# A Minibinder Notebook for an Aquimarina DUF3887 Domain-Containing Protein

The target is a DUF3887 domain-containing protein from Aquimarina.

Target sequence: MRKLTYVLLLFGFHFGFAQTDADYDKSITTAIEAFKTGDEKKVFDLFSTDLQTTLSAEKIKELLTGTVKEFGAPSGEFDFMMEEEGVKRYLIQTDVDSFMLEIKLSGDLKITSFSVH

Starting binder sequence: MSERELRELLEELYEAYNRVFVRERRRARRGDADFEEIEEEIEYFLEVAEEYRGRNGLAENAGEVFARRLRALLEELRAQ

In silico complex, binder last:
């Protein structure tokens, strides 16, 4: 077993801003609860400072309630579909339809992009 | 496959999936769901997944996701 090869792989992981699938699953689950309860603070408090200045808590409340009005309440099921330019796109299942949630996490696990399609 | 081509494919697959899902759930409320059409669309998405197996993991995954979701819908509607 060659220790040098193993060390190079570990260095690759240690020097990147690496968000795990589990980190995204946690953020998506929190977002789903925010959609279900209309509690915009649950996601707004996770926003980066920059995102907070461009996407106010009031706008997030309107997004959450408007999404549920149009597509239905999330059931809890979601699936990763695609990543483009660091933004991950998830298919969110509801009781009557579905919608796409686009989200990006920073290295310190703040939400830097958040939108519905 | 380019990132643009993949995005366009995923959008087409989503539109096809969503049309069947929403329409047949609405029809089910009237007792008019077409189970054969749901089954045909499931088969289509499974064929997409098989086409992209070993070629593009995201396209394969999309086919699998949409087939699974339509299968769950079909099972739900049959139980009503």
């Amino acid at each position: 077993m060659r220790k040098l090869t193993y060390v190079l792989l570990l260095f690759g992981f240690h020097f990147g801003f690496a968000q795990t699938d589990a980190d995204y699953d946690k953020s998506i689950t929190t977002a789903i609860e925010a959609f279900k309860t209309g509690d915009e603070k649950k996601v707004f408090d996770l926003f980066s400072t920059d995102l907070q200045t461009t996407l106010s808590a009031e706008k997030i409340k309107e997004l959450l309630t408007g999404t549920v009005k149009e597509f239905g309440a999330p059931s809890g099921e979601f699936d990763f579909m695609m990543e483009e330019e660091g933004v991950k796109r998830y298919l969110i299942q509801t009781d009557v339809d579905s919608f796409m949630l686009e989200i990006k996490l920073s290295g310190d696990l703040k939400i830097t992009s958040f939108s519905v399609h | 496959m380019s990132e643009r081509e993949l995005r366009e494919l995923l959008e087409e697959l989503y539109e096809a999936y969503n049309r069947v899902f929403v329409r047949e759930r609405r029809r089910a409320r009237r007792g008019d769901a077409d189970f054969e059409e749901i089954e045909e669309e499931i088969e289509y998405f499974l064929e997409v997944a098989e086409e992209y197996r070993g070629r593009n993991g995201l396209a394969e995954n999309a086919g699998e996701v949409f087939a699974r979701r339509l299968r769950a819908l079909l099972e739900e509607l049959r139980a009503q």

No binding has been measured here: the structures and the effects of each change are both the output of a structure prediction model.

## Helix 1 at the acidic edge and the D95 loop

Step 1 makes three replacements in the binder, E3→R/L46→E/L58→Y. On helix 1, E3 lies against the target's E84, acid beside acid. L46, on helix 2, has no steady target contact, and L58, on helix 3, only grazes F80 and M81. On the matter of E3→R/L46→E/L58→Y, binding is predicted to improve, and all three carry forward. R3 now lies on M82 and E84 and hydrogen-bonds to the backbone of E83, while Y58 rests on F80 and M82. Relief of the like-charge clash at E84 probably helps, though the three effects are not separated.

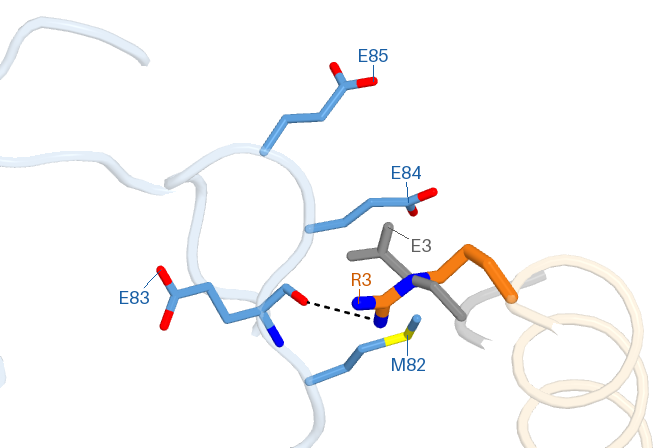
Close-up of E3→R near target residues M82, E83, E84 and E85, with the old side chain gray, the new one orange and the target's residues blue. Here and below, any dashes link polar atoms that lie close in one sampled model; the text follows the consensus of the predictions, so the two can differ.

Step 2 tests R25→Y/R68→I. R25, on helix 1, hydrogen-bonds to the backbone of the target's D95 and lies on V96. R68, on helix 3, forms salt bridges with E77 and D79. Against the target, the R25→Y/R68→I form is predicted to perform worse than the running best, so the template stands. Y25 still covers D95 and V96, but I68 reaches nothing steadily, and neighboring R69 loses its contacts with L91 and its hydrogen bond to Q93. The likely cost is the removal of two positive charges from an acidic surface.

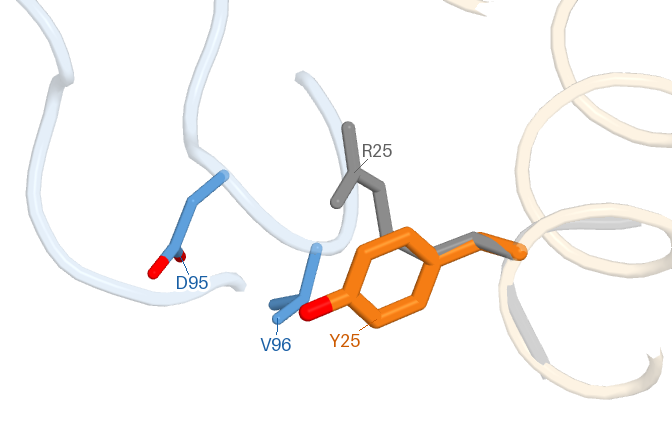
Close-up of R25→Y near target residues D95 and V96, with the old binder laid onto the new pose.

Step 3 pairs two helix 1 replacements, Y14→F/R25→K. Y14 lies on the target's L91 and M100 and hydrogen-bonds to S98, both side chain and backbone. R25 keeps the D95 and V96 contacts described above. Relative to the running best, Y14→F/R25→K is predicted to favor complex formation with the target, and both enter the template. F14 stays on L91 and M100 without the hydrogen bonds; K25 keeps the bond to the D95 backbone and adds a salt bridge to D95. A fully nonpolar ring suits L91 and M100, and lysine suits D95, but the pair does not show which matters more.

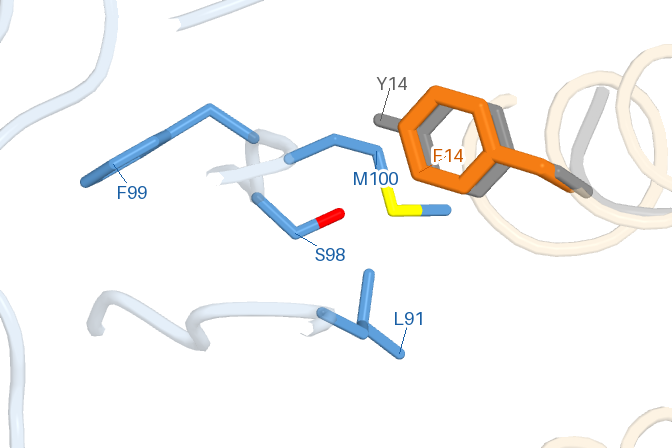
Close-up of Y14→F near target residues L91, S98, F99 and M100.

Step 4 returns to the acidic edge with R3→Q/L10→I, both on helix 1. R3 now lies on the target's E84 and forms salt bridges with E84 and E85; L10 lies on M82. On the matter of R3→Q/L10→I, binding is predicted to improve, and both replacements are kept. Q3 hydrogen-bonds to the backbone of E83 and still lies on E84, while I10 holds the same M82 contact. The contacts do not explain the gain, since salt bridges disappear and little visibly replaces them.

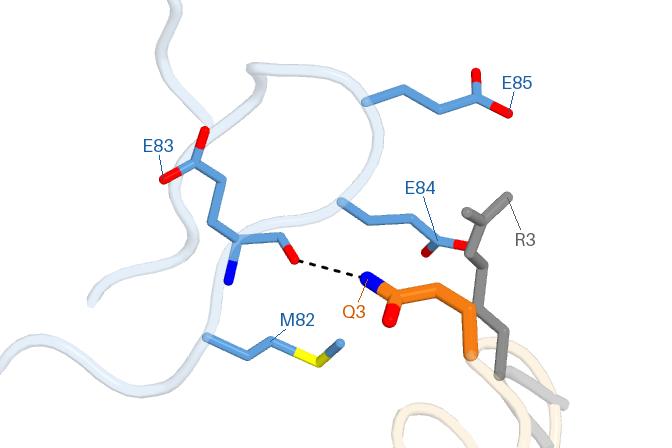
Close-up of R3→Q near target residues M82, E83, E84 and E85.

## The S98 strand, E84 and the L91–M100 patch

Step 5 tests N18→R/A72→Q. N18, on helix 1, hydrogen-bonds to the target's D97 and S98 and to the S98 backbone; A72, on helix 3, has no steady contact. Against the target, the N18→R/A72→Q form is predicted to perform far worse than the running best, and the template stays. The model settles on no reliable placement, so there are no new contacts to read. Arginine's bulk at a site filled by small asparagine is a plausible cause, even with acidic D97 nearby.

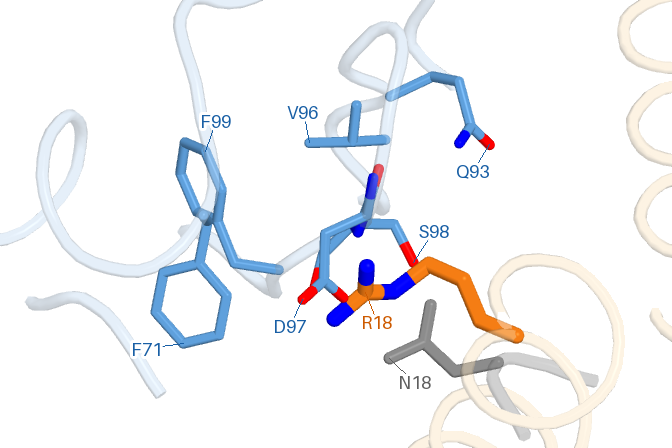
Close-up of N18→R, with the variant laid onto the earlier design's pose, near target residues F71, Q93, V96, D97, S98 and F99.

Step 6 places histidine at two helix 1 positions, R7→H/K25→H. R7 lies on the target's M82 and R89 and forms a salt bridge with E84, despite the like charge of R89. K25 bonds to D95 through both its backbone and its charge. Relative to the running best, R7→H/K25→H is predicted to strongly disfavor complex formation with the target, and neither is kept. H7 retains only a hydrogen bond to E84, and H25 only the one to the D95 backbone. Histidine is shorter and usually uncharged, which probably weakens both acidic contacts.

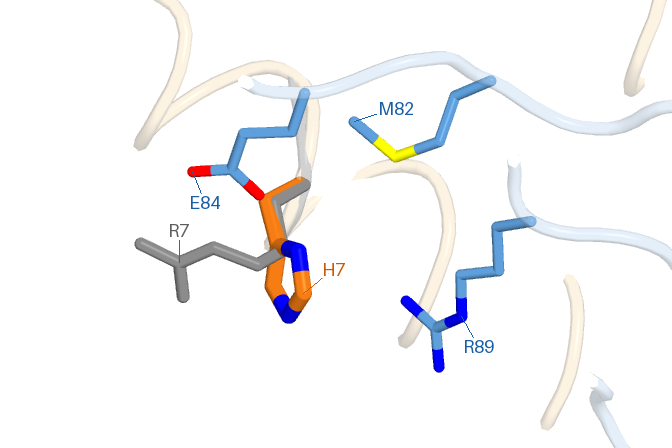
Close-up of R7→H near target residues M82, E84 and R89, with the old binder laid onto the new pose.

Step 7 tries F14→R/A62→V. F14 lies on the target's L91, S98 and M100; A62, on helix 3, just reaches M81. On the matter of F14→R/A62→V, binding is predicted to suffer, and the template is unchanged. R14 still touches L91 and M100, and V62 covers M81 more fully, but E11 loses its salt bridge with R89, and Q3 and N18 each lose a backbone hydrogen bond. A charged side chain probably sits poorly against nonpolar L91 and M100.

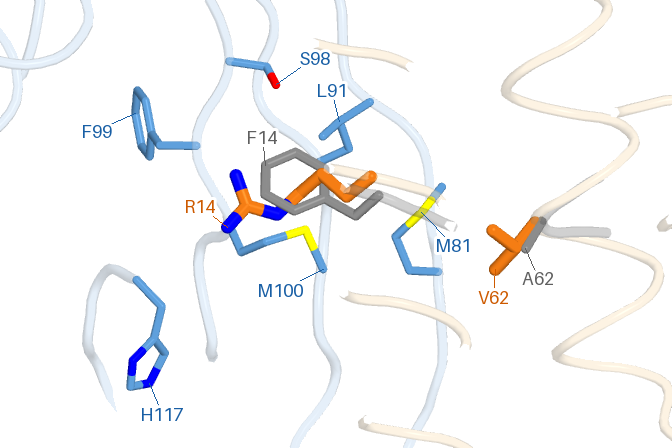
Close-up of F14→R/A62→V near target residues M81, L91, S98, F99, M100 and H117.

## F21 beside the D95–D97 loop, and its partners

Step 8 combines F21→Y/N61→F. F21, on helix 1, lies across the target's Q93, D95, V96 and D97. N61, on helix 3, hydrogen-bonds to the backbone of F80. Against the target, the F21→Y/N61→F form is predicted to perform far worse than the running best, and both are dropped. Y21 keeps V96 and D97 and gains a hydrogen bond to Q93, whereas F61 merely grazes F80. N18 also loses its bonds to S98, and K25 its salt bridge. Phenylalanine cannot replace the side-chain hydrogen bond of N61, a possible part of the loss.

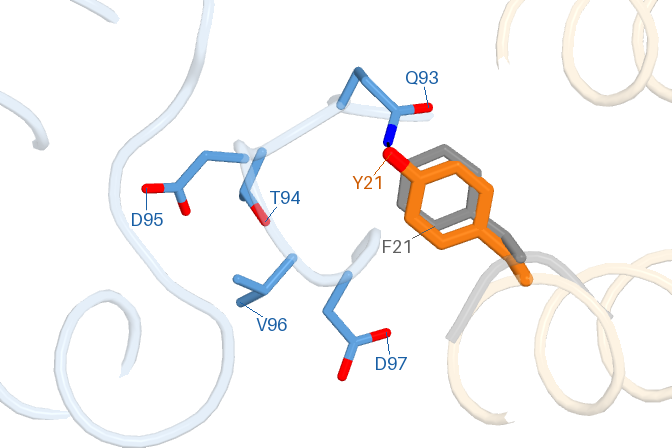
Close-up of F21→Y near target residues Q93, T94, D95, V96 and D97.

Step 9 tests F21→P/F66→Y. F21 has the contacts just described; F66, on helix 3, lies on the target's M81 and L91. Relative to the running best, F21→P/F66→Y is predicted to strongly disfavor complex formation with the target, so the template stays. P21 has no steady contact, while Y66 still covers M81 and L91. Proline is a poor fit within a helix, which may explain much of the damage.

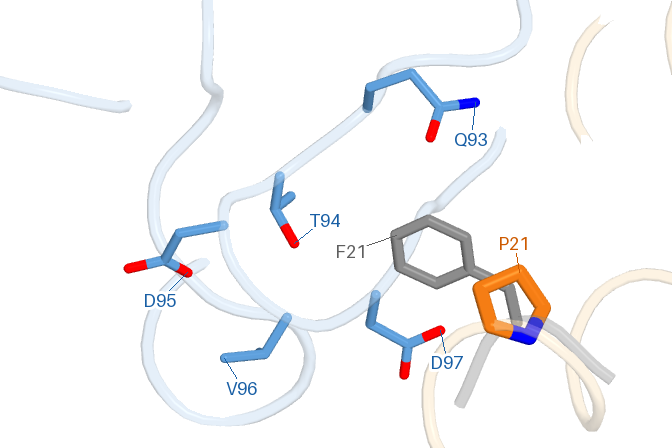
Close-up of F21→P near target residues Q93, T94, D95, V96 and D97.

Step 10 makes three replacements, F21→L/D32→N/Y44→F. F21 again covers Q93, D95, V96 and D97, while D32, in a loop, and Y44, on helix 2, have no steady target contact. On the matter of F21→L/D32→N/Y44→F, binding is predicted to be about unaffected, and the template is retained. L21 keeps only D97, yet Y17 moves onto L91, and K25 gains V96 and the T94 backbone while losing its salt bridge with D95. These shifts may offset the smaller side chain.

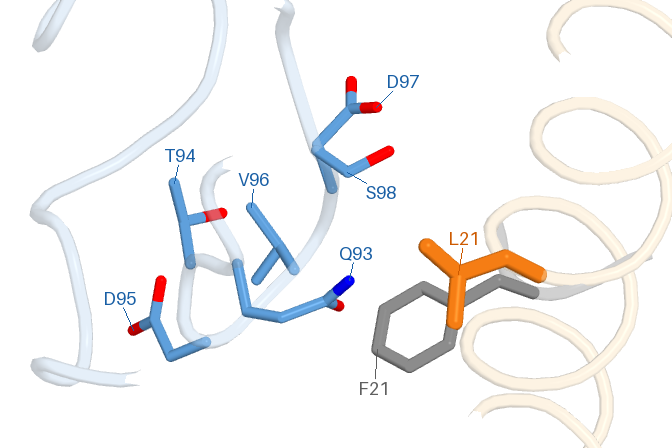
Close-up of F21→L near target residues Q93, T94, D95, V96, D97 and S98.

Step 11 turns to R7→L/F66→K. R7 bridges to the target's E84 and lies on M82 and R89; F66 covers M81 and L91. Against the target, the R7→L/F66→K form is predicted to perform far worse than the running best, and neither replacement is kept. No dependable placement emerges, so contacts cannot be compared. The pair removes a charge that faces E84 and puts one beside nonpolar M81 and L91; either could hurt.

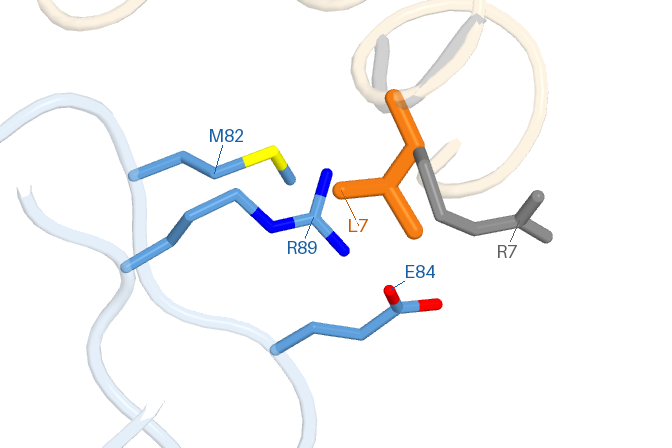
Close-up of R7→L, with the variant laid onto the earlier design's pose, near target residues M82, E84 and R89.

Step 12 swaps two aromatic residues, F14→Y/F21→W. F14 touches the target's L91, S98 and M100, and F21 spans Q93 to D97. Relative to the running best, F14→Y/F21→W is predicted to leave complex formation with the target about unaffected, and the template remains. Y14 regains hydrogen bonds to S98 and its backbone, and W21 covers Q93, D95 and V96, but K25 loses its salt bridge with D95. Both sites stay aromatic, which probably explains the small net effect.

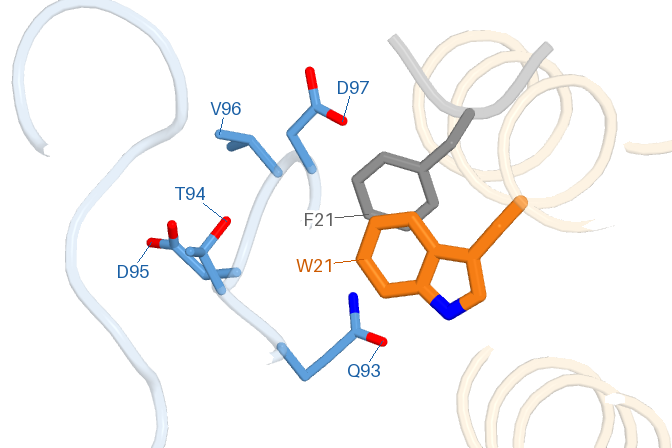
Close-up of F21→W near target residues Q93, T94, D95, V96 and D97.

## N18 at D97 and S98

Step 13 tests N18→Y/V65→H. N18 hydrogen-bonds to the target's D97 and S98; V65, on helix 3, lies on D79 and M81. On the matter of N18→Y/V65→H, binding is predicted to suffer badly, and the template stays. Again the model finds no trustworthy arrangement. Tyrosine, like arginine, is much larger than asparagine, so crowding at position 18 is a reasonable suspicion, though H65 may contribute.

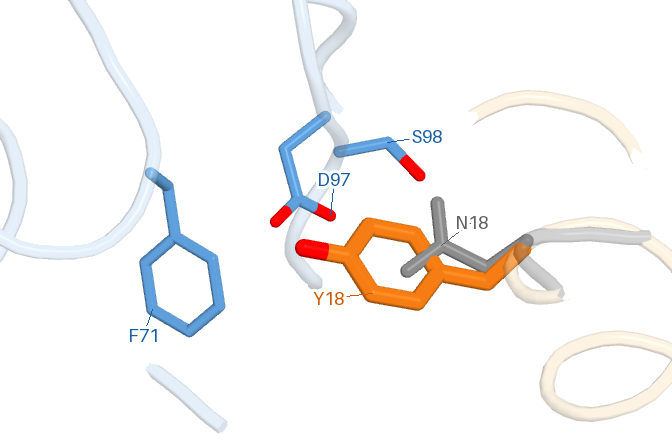
Close-up of N18→Y, with the variant laid onto the earlier design's pose, near target residues F71, D97 and S98.

Step 14 tries N18→R/R29→K/A33→P. N18 has its usual bonds to D97 and S98, R29, on helix 1, only brushes V96, and A33, in a loop, has no steady contact. Against the target, the N18→R/R29→K/A33→P form is predicted to perform far worse than the running best, and nothing carries forward. The placement is once more unreliable. N18→R now fares badly beside two different sets of partners, which strengthens the case against it without isolating it.

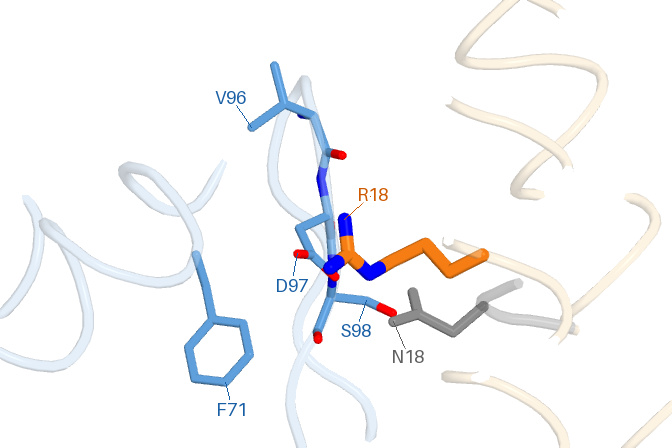
Close-up of N18→R, with the variant laid onto the earlier design's pose, near target residues F71, V96, D97 and S98.

## The loop and helix 3 revisited

Step 15 exchanges F21→K/K25→N. F21 covers Q93, D95, V96 and D97, and K25 holds D95. Relative to the running best, F21→K/K25→N is predicted to leave complex formation with the target about unaffected, and the template is kept. K21 hydrogen-bonds to Q93 and to the backbones of T94 and D97, while N25 barely meets D95 and V96. The positive charge at 21 may compensate for the one lost at 25.

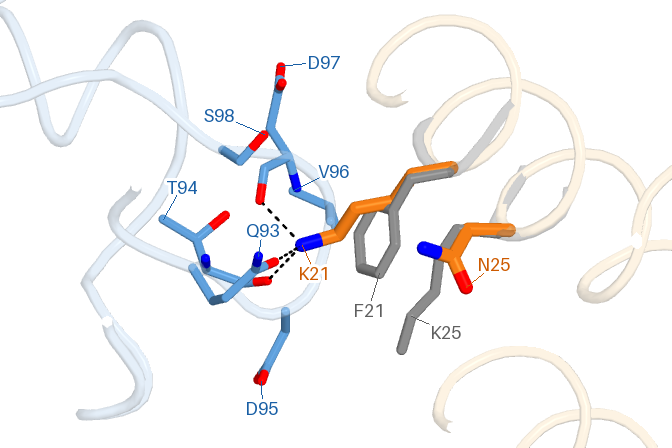
Close-up of F21→K/K25→N near target residues Q93, T94, D95, V96, D97 and S98.

Step 16 tests L6→V/V65→N. L6, on helix 1, lies on the target's M82, and V65 on D79 and M81. On the matter of L6→V/V65→N, binding is predicted to be about unaffected, and the template stands. V6 scarcely reaches M82 and N65 keeps only D79, but F14 gains F99, Y17 gains L91, and Y58 hydrogen-bonds to the E83 backbone. The new contacts may balance the lost ones.

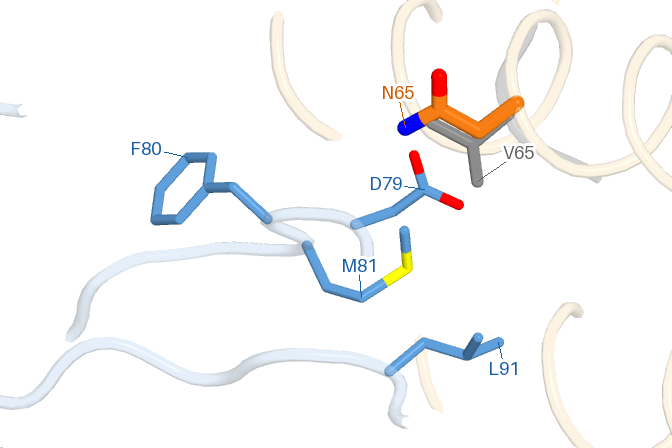
Close-up of V65→N near target residues D79, F80, M81 and L91.

Step 17 trims helix 1 with E11→G/Y17→A. E11 forms a salt bridge with the target's R89, and Y17 a hydrogen bond to Q93. Against the target, the E11→G/Y17→A form is predicted to perform far worse than the running best, and both are rejected. G11 only skims M82, A17 touches nothing steadily, and the whole binder shifts. Two polar contacts vanish together, and glycine may also loosen the helix.

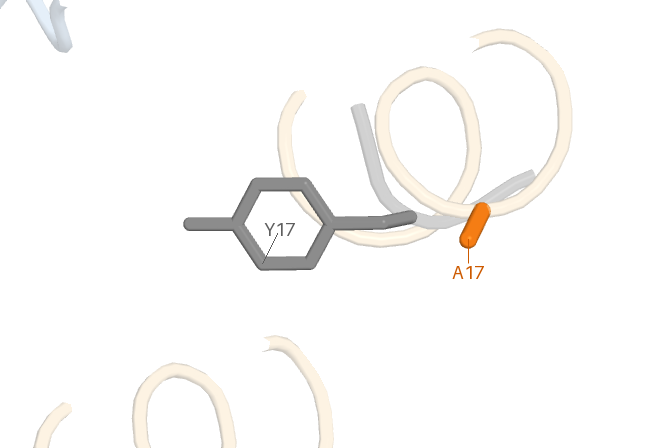
Close-up of Y17→A, with the old binder laid onto the new pose; no target residue is close enough to be drawn.

Step 18 tests F66→Y/R69→H on helix 3. F66 covers M81 and L91; R69 touches E77, L91 and Q93, hydrogen-bonds to Q93 and forms a salt bridge with D79. Relative to the running best, F66→Y/R69→H is predicted to leave complex formation with the target about unaffected, and the template is unchanged. Y66 keeps both contacts, and H69 still meets E77 and Q93 and hydrogen-bonds to D79. The retained contacts probably soften the loss of the salt bridge.

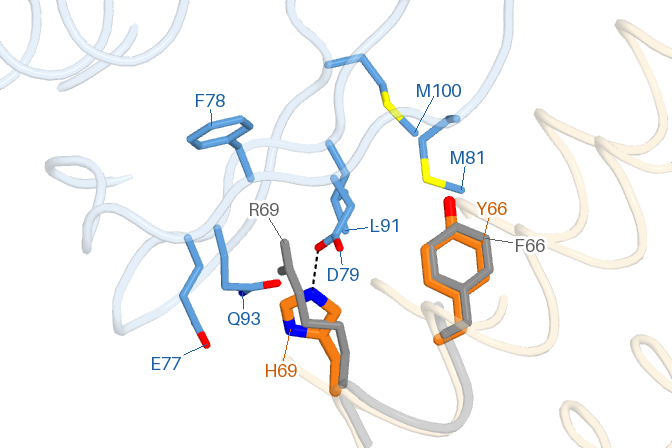
Close-up of R69→H/F66→Y near target residues E77, F78, D79, M81, L91, Q93 and M100.

The best design overall is the template set at step 4. It carries E3→Q, L10→I, Y14→F, R25→K, L46→E and L58→Y, and is predicted to bind far better than the starting design.

Final binder sequence: MSQRELRELIEELFEAYNRVFVREKRRARRGDADFEEIEEEIEYFEEVAEEYRGRNGYAENAGEVFARRLRALLEELRAQ

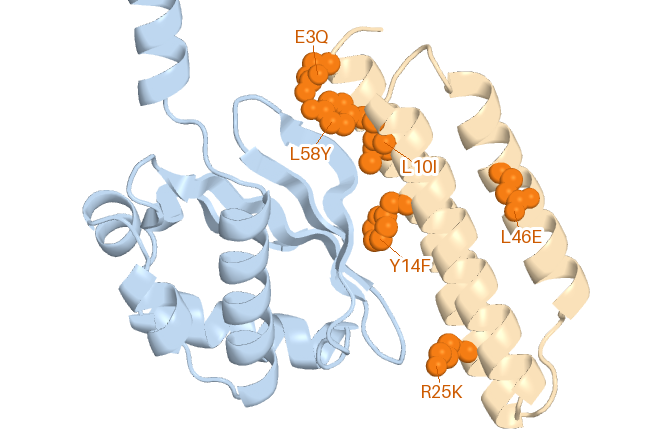
The whole final complex, with the target pale blue, the binder pale orange and the side chains that differ from the start as orange spheres.

## What this target wants from a binder

The predictions favor a helix 1 that meets the target's acidic edge without acid of its own. At position 3, arginine and then glutamine appear in improved designs, replacing glutamate. At position 7, arginine facing E84 looks valuable: histidine and leucine both accompany large losses, though each has a partner.

Position 14 favors an aromatic side chain against L91 and M100. Phenylalanine and tyrosine both serve, while arginine comes with a loss. Position 18 favors small, polar asparagine at D97 and S98; arginine and tyrosine are best avoided.

Position 21 is more forgiving. Leucine, tryptophan and lysine roughly hold their ground in combination, but proline is a poor choice. Position 25 favors a positive charge near D95, with asparagine tolerated when lysine sits at 21.

On helix 3, the predictions favor an aromatic residue at 66 over M81 and L91, and they give reason to keep N61 at the F80 backbone and R68 near E77 and D79. Position 69 tolerates histidine, and 65 tolerates asparagine, at least in the pairs tried. E11 and Y17 are safest left together, since only their joint loss has been tested.